The target is a carrier domain-containing protein from Micromonosporaceae.

Target sequence: MERAELRRRVATLIAQATDGAVPANAALAGAEPLHDLGLDSLGWLRLIDAVEAAHEVDLDLGGTDLRRITVEHIVDMLANPPQP

Starting nanobody, numbered sequentially along the chain: EVQLVESGGGLVEAGGSLRLSCVASGLTLSNYALAWFRQVPGQEREFVSHISRTRGRTYYADSVKGRFTISRDNAKNAMYLQMNELKPDDTAVYYCAASSAGYGRVRDLGYYDFWGQGTQVTVSS

All structures and outcomes described here are computed predictions that have not been verified by experiment.

Relative to the starting design, which served as the first parent sequence, R105S was predicted to weaken the interaction with the target. Arg105, in the binder's CDR3, had rested against the target's Pro81. With serine there, no reliable complex emerged. Serine may have been too short to replace the hydrocarbon stem of arginine against the proline ring.

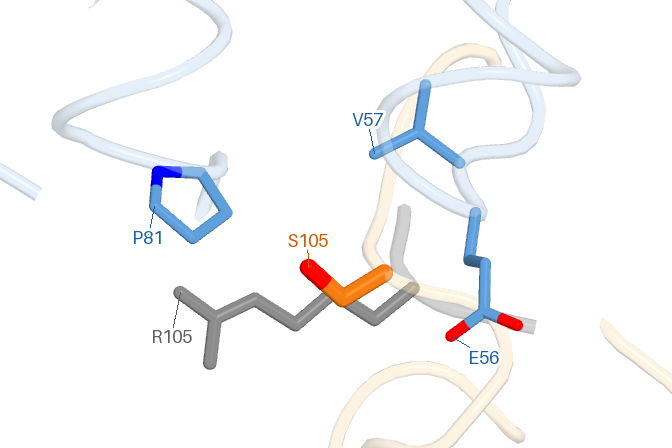
R105S near target Glu56, Val57 and Pro81, with the old side chain in gray, the new one in orange and target residues in blue. In every panel, a dashed line is a polar contact in that particular model; a bond that most other predictions lack is treated as absent in the text.

Tested together, Y59L, V106G and R107Y were expected to come out behind the parent sequence. In CDR2, Tyr59 had hydrogen-bonded to the backbone of target Glu52 and Val57. In CDR3, Val106 had lain against target Glu56, Val57 and Asp58, while Arg107 formed a salt bridge with Glu56. The swaps removed a hydroxyl, a nonpolar side chain and a charge at once, and the uncertain model could not show which mattered.

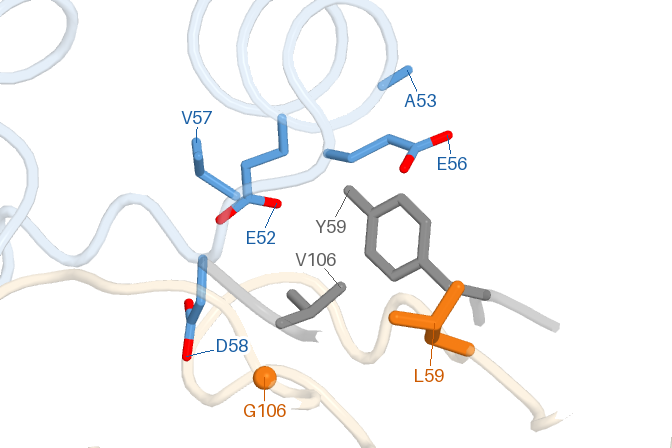
Y59L and V106G beside target Glu52, Glu56, Val57 and Asp58.

Making R57Y, R105Y and G110S was predicted to compromise binding. The binder's Arg57, in CDR2, had formed salt bridges with Asp49 and Glu52 on a target helix, which neutral tyrosine could not reproduce. Arg105 had contacted target Pro81, and Gly110, also in CDR3, had only grazed Pro84. The lost charge was a plausible cause, but no dependable placement was found and no swap was isolated.

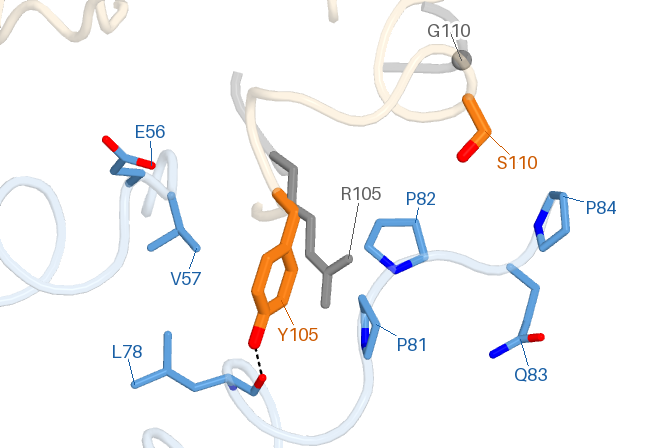
R105Y and G110S with target Val57, Leu78, Pro81 and Pro84.

R105K was expected to leave the complex about as stable as before. Lysine kept the positive charge and a long stem, although it only brushed target Glu56, Val57, Leu78 and Pro81. Set beside the serine result, this suggested that the position benefited from reach or charge without requiring arginine itself. The parent sequence was retained.

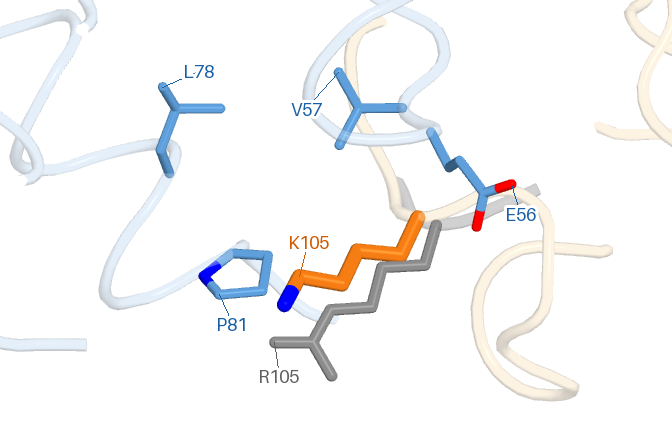
R105K among target Glu56, Val57, Leu78 and Pro81.

Compared with the parent sequence, A33S made the predicted interaction stronger. Ala33, in CDR1, had scarcely reached Asp58 on the target's strand, whereas serine hydrogen-bonded to it. Nearby, the binder's His50 changed from packing against Asp58 to hydrogen bonding with it, and Thr54 settled against target Asp60. Binder Arg53 and Val106 lost their side-chain contacts with Asp58. A small hydroxyl appeared to suit this carboxylate well enough to outweigh those losses, and Ser33 was carried forward.

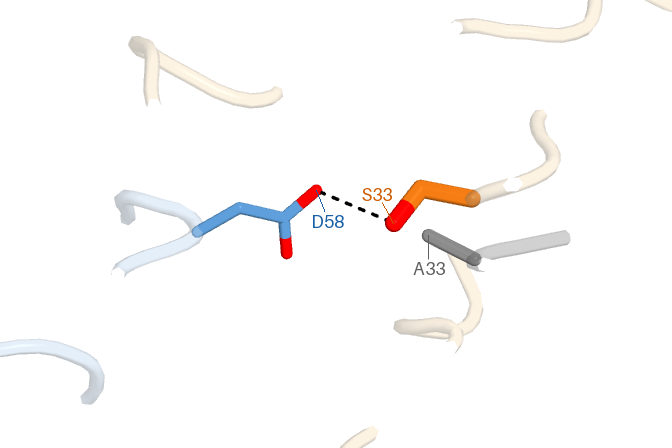
A33S next to target Asp58.

The pairing of Y59V and G110M was predicted to come out level with the new parent sequence. Valine still touched target Glu56 but gave up tyrosine's hydrogen bonds to the backbone of Glu52 and Val57, and binder Thr54 left Asp60. Methionine reached target Pro84, which glycine had hardly met. Either a gain offset a loss or neither swap mattered much, and neither was kept.

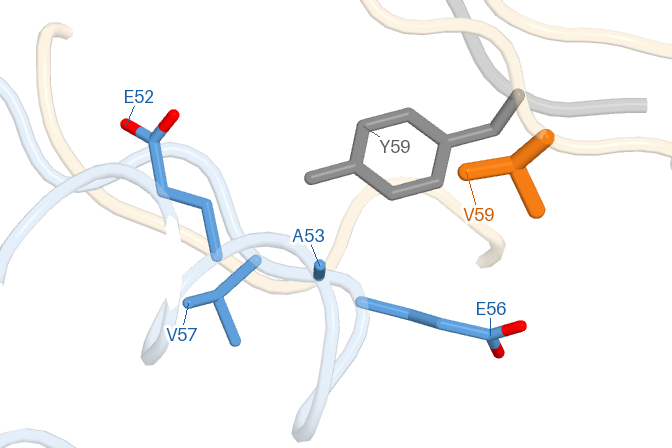
Y59V near target Glu52, Ala53, Glu56 and Val57.

With G102T, predicted binding was essentially unaffected. Gly102, in CDR3, had formed a main-chain hydrogen bond with target Asp60. Threonine preserved it and added side-chain contact with the same residue, while binder Tyr103 and Val106 picked up contacts with Val57 and Asp58, respectively. There was evidently room for a side chain, but the extra contact brought no clear benefit, so glycine stayed.

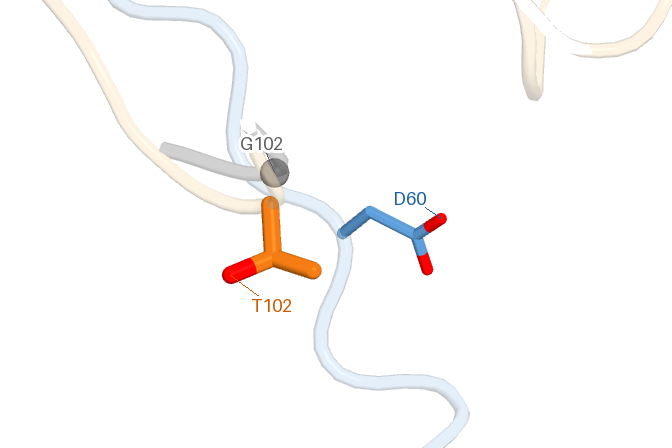
G102T alongside target Asp60.

On its own, G110M was expected to leave the strength of the complex unchanged. Methionine again lay against Pro84, the target's terminal residue, and a contact with a chain end that may be mobile could be worth little. This step also implied that methionine had not been masking a large penalty from Y59V. The parent sequence stood.

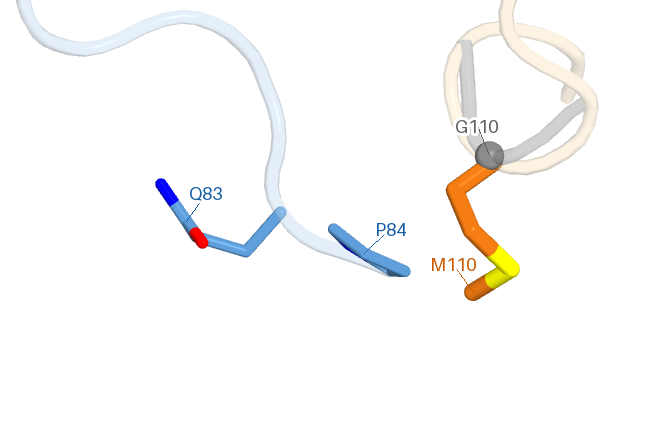
G110M by target Gln83 and Pro84.

Relative to the parent sequence, S52K, Y103I and Y111D made the predicted interaction far weaker, with no trustworthy complex. Ser52, in CDR2, had sat at the edge of target Asp58. In CDR3, Tyr103 had covered target Leu59, Met77, Pro81 and Pro82 and hydrogen-bonded to the Met77 backbone, while Tyr111 both hydrogen-bonded to Asp58 and leaned on it. An aspartate facing Asp58 might have been repelled, and lysine might have crowded the site, but the effects could not be separated.

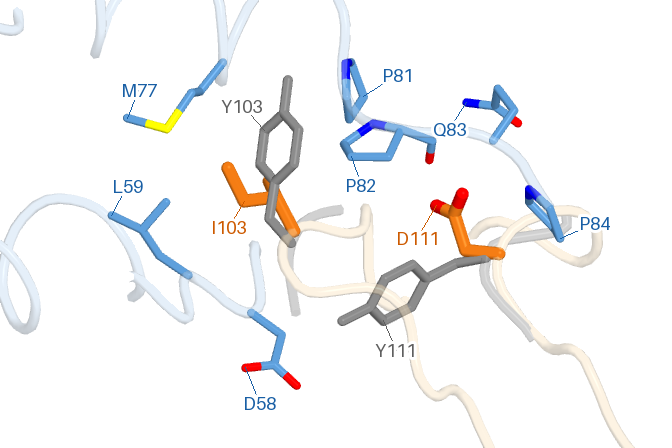
Y103I and Y111D with target Asp58, Leu59, Met77, Pro81 and Pro82.

Tested alone, Y111T was expected to fall behind the parent sequence. Threonine retained a hydroxyl but made no lasting contact with the target, presumably because it was too short to reach Asp58. The binder's His50 also lost its hydrogen bond to that aspartate. A new contact between binder Tyr103 and target Val57 did not compensate.

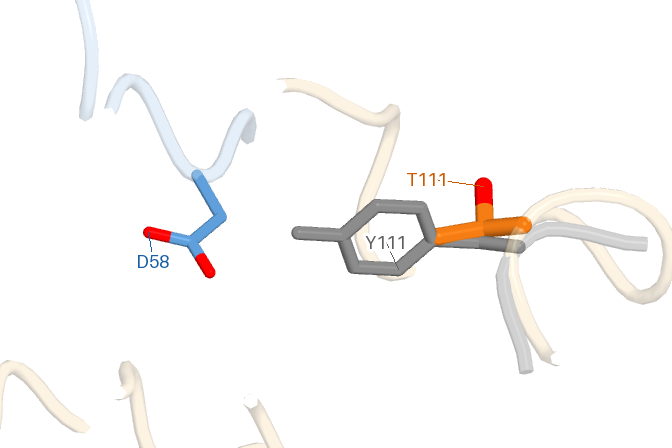
Y111T and target Asp58.

Introducing S33R, H50R and R55L was predicted to compromise binding severely. The binder's Ser33 and His50 had both donated hydrogen bonds to target Asp58, and Arg55, in CDR2, had paired with target Glu52. The variant could not be placed with confidence. Although arginine complements an acid in charge, two such long side chains may not have fitted where compact donors had served, and leucine could not form a salt bridge.

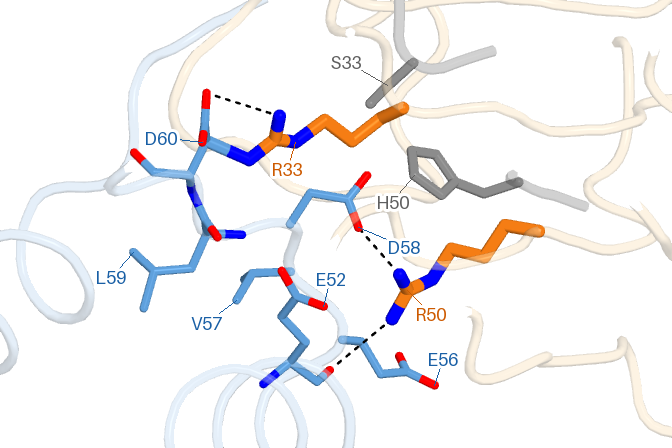
H50R and S33R facing target Glu56, Val57, Asp58, Leu59 and Asp60.

R107Y combined with Y111W was expected to weaken the complex, and its geometry was left unresolved. The first swap removed the binder's salt bridge to target Glu56. The second replaced the phenol that bonded to target Asp58 with a larger ring whose donor lay elsewhere. Both variants containing R107Y had now fared poorly, although neither tested it alone.

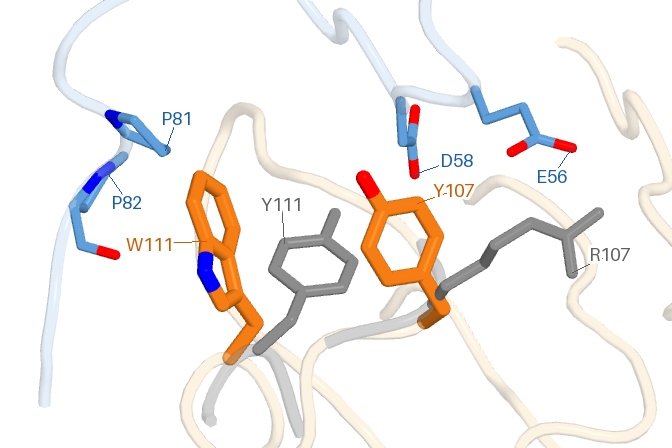
Y111W and R107Y near target Glu56, Asp58, Pro81 and Pro82.

Against the parent sequence, Y59R gave a weaker predicted interaction. Arginine kept the hydrogen bonds to the backbone of target Glu52 and Val57, yet the binder's Arg55 and Arg57 both lost their salt bridges to Glu52, and Thr54 slipped from Asp60, with only packing gained elsewhere. Since neutral valine had been tolerated at position 59, the likely problem was another positive charge disturbing the arginines already there.

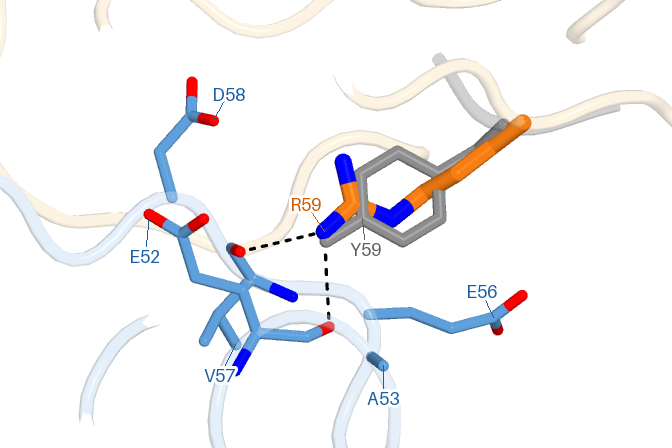
Y59R beside target Glu52, Glu56, Val57 and Asp58.

Put to the test, S52Y was predicted to trail the parent sequence. The binder's Ser52 had made only marginal contact with target Asp58, so little direct interaction was lost, yet no convincing complex was obtained. The aromatic ring was perhaps too bulky for the space, a reading also consistent with the earlier variant carrying lysine here.

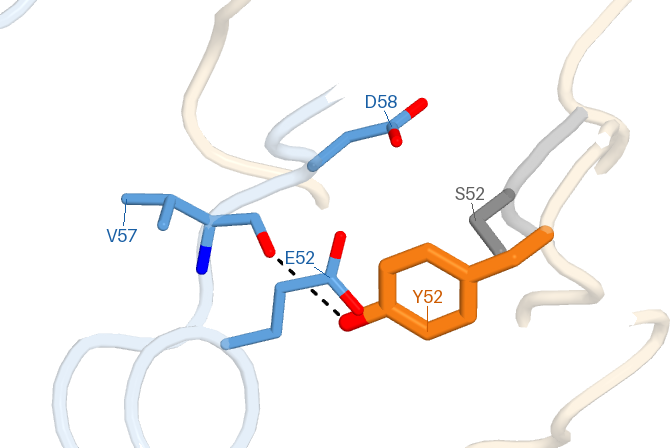
S52Y near target Glu52, Val57 and Asp58.

Made by itself, R105Y was predicted to improve binding. Where arginine had rested only on target Pro81, tyrosine fitted against His55, Val57, Leu78 and Pro81 and hydrogen-bonded to the Leu78 backbone. A broad ring with a polar tip seemed to suit this largely nonpolar patch, and positive charge proved unnecessary. The earlier setback involving R105Y therefore probably arose from its companion swaps, though that variant also lacked Ser33. Tyr105 joined the parent sequence.

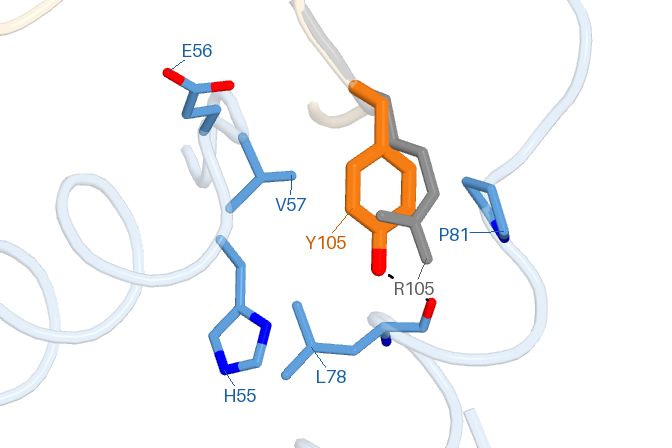
R105Y among target His55, Val57, Leu78 and Pro81.

Together, G102T and Y103I were expected to strengthen the complex. Threonine maintained the main-chain hydrogen bond to target Asp60. Isoleucine contacted target Leu59, Met77 and Pro82, as tyrosine had, and also reached Pro81, while binder Ala101 gained contact with Pro84. A branched aliphatic side chain plausibly suited this hydrophobic surface. G102T had been neutral alone, but in an earlier background, so the gain could not be assigned to isoleucine with certainty. Both swaps were kept.

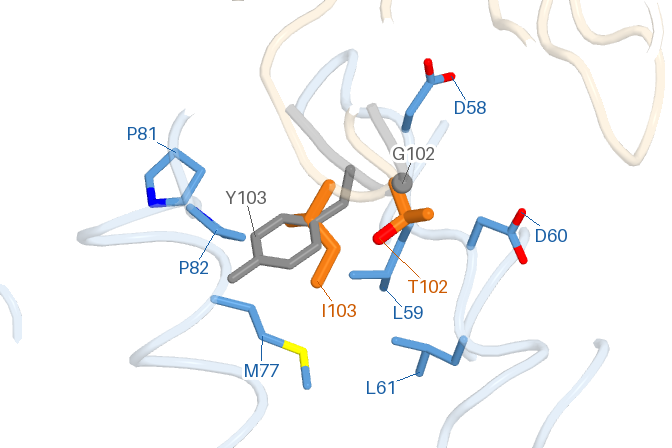
Y103I and G102T with target Leu59, Asp60, Met77, Pro81 and Pro82.

Relative to that parent sequence, Y111G was predicted to weaken the interaction. Removing the binder's tyrosine abolished its hydrogen bond and packing with target Asp58, leaving glycine only a faint contact with Pro84. As with threonine at this position, the aspartate lost a partner and received no replacement, which probably explained the decline.

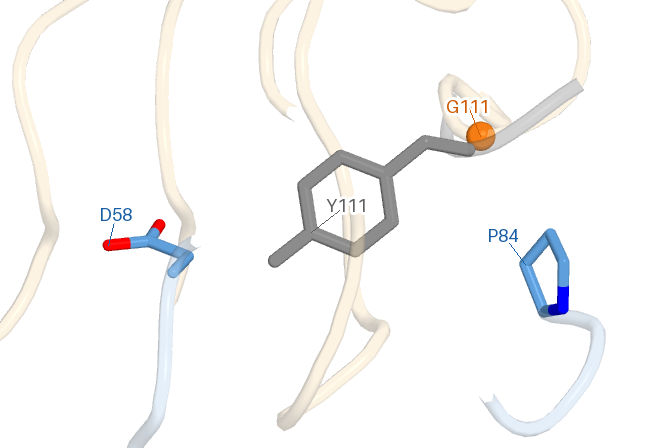
Y111G with target Asp58 and Pro84.

Tested as a set, S52N, S99R and Y111G were expected to come out ahead of the parent sequence. The binder's Asn52 hydrogen-bonded to target Glu52 and Asp58, which serine had not done. In CDR3, Ser99 had made no consistent contact, but Arg99 formed a salt bridge with Asp58. Gly111 merely skimmed target Gln83 and Pro84. Binder His50 reverted from hydrogen bonding to packing against Asp58, and Tyr59 added contacts with Glu52 and the Val57 backbone. Since Y111G alone had been unfavorable, the new partners for Asp58 probably more than replaced the tyrosine, whose removal may have made room for arginine. Their separate contributions remained unknown, and all three swaps were adopted.

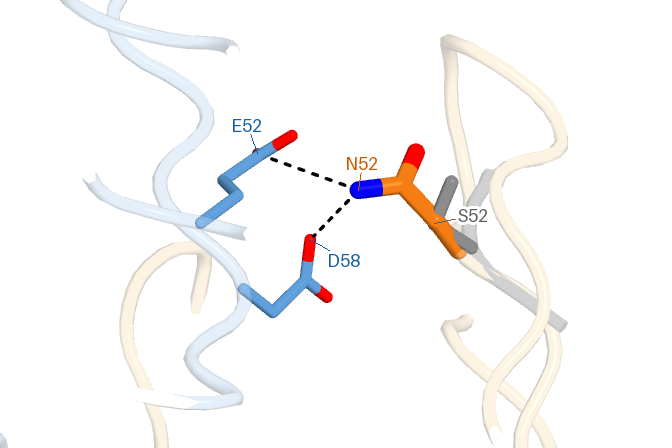
S52N beside target Glu52 and Asp58.

The best design overall carried A33S, S52N, S99R, G102T, Y103I, R105Y and Y111G. It was predicted to bind far better than the starting nanobody, with a confidently modelled interface.

Final sequence: EVQLVESGGGLVEAGGSLRLSCVASGLTLSNYSLAWFRQVPGQEREFVSHINRTRGRTYYADSVKGRFTISRDNAKNAMYLQMNELKPDDTAVYYCAARSATIGYVRDLGGYDFWGQGTQVTVSS

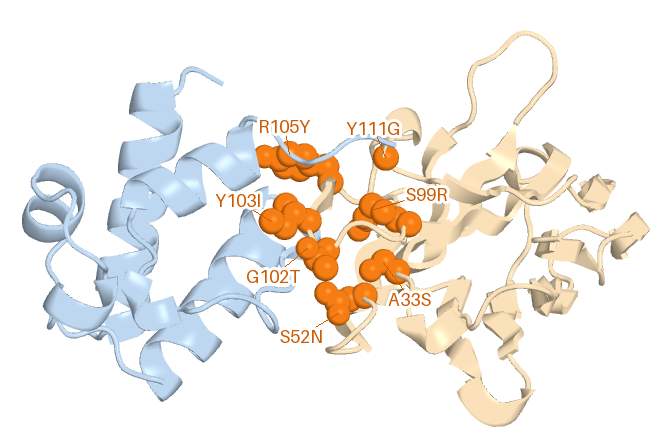
The whole final complex, with the target in pale blue, the binder in pale orange and side chains that differ from the start as orange spheres.

Taken together, the predictions favored a binder that surrounded target Asp58 with well-fitted polar partners: a small hydroxyl at position 33, a compact amide at 52 and arginine at 99, with His50 alongside. Main-chain hydrogen bonds from binder positions 102, 104 and 106 held CDR3 along target Asp60, Asp58 and Glu56. The best design also retained arginines at 53, 55, 57 and 107 opposite the target acids Asp60, Glu52, Asp49 and Glu56, although their individual worth was never isolated.

On the target's nonpolar surface, the models preferred tyrosine at binder position 105 against Val57, Leu78 and Pro81, and accommodated isoleucine at 103, with Thr102 beside it, against Leu59 and Met77. Extra contact with the terminal Pro84 offered little. The predictions argued against serine at 105, bulk at 52, arginine at 59 and removal of Tyr111 without another partner for Asp58. Even on this acidic target, positive charge appeared helpful only where it had room to reach an acid without disturbing its neighbors.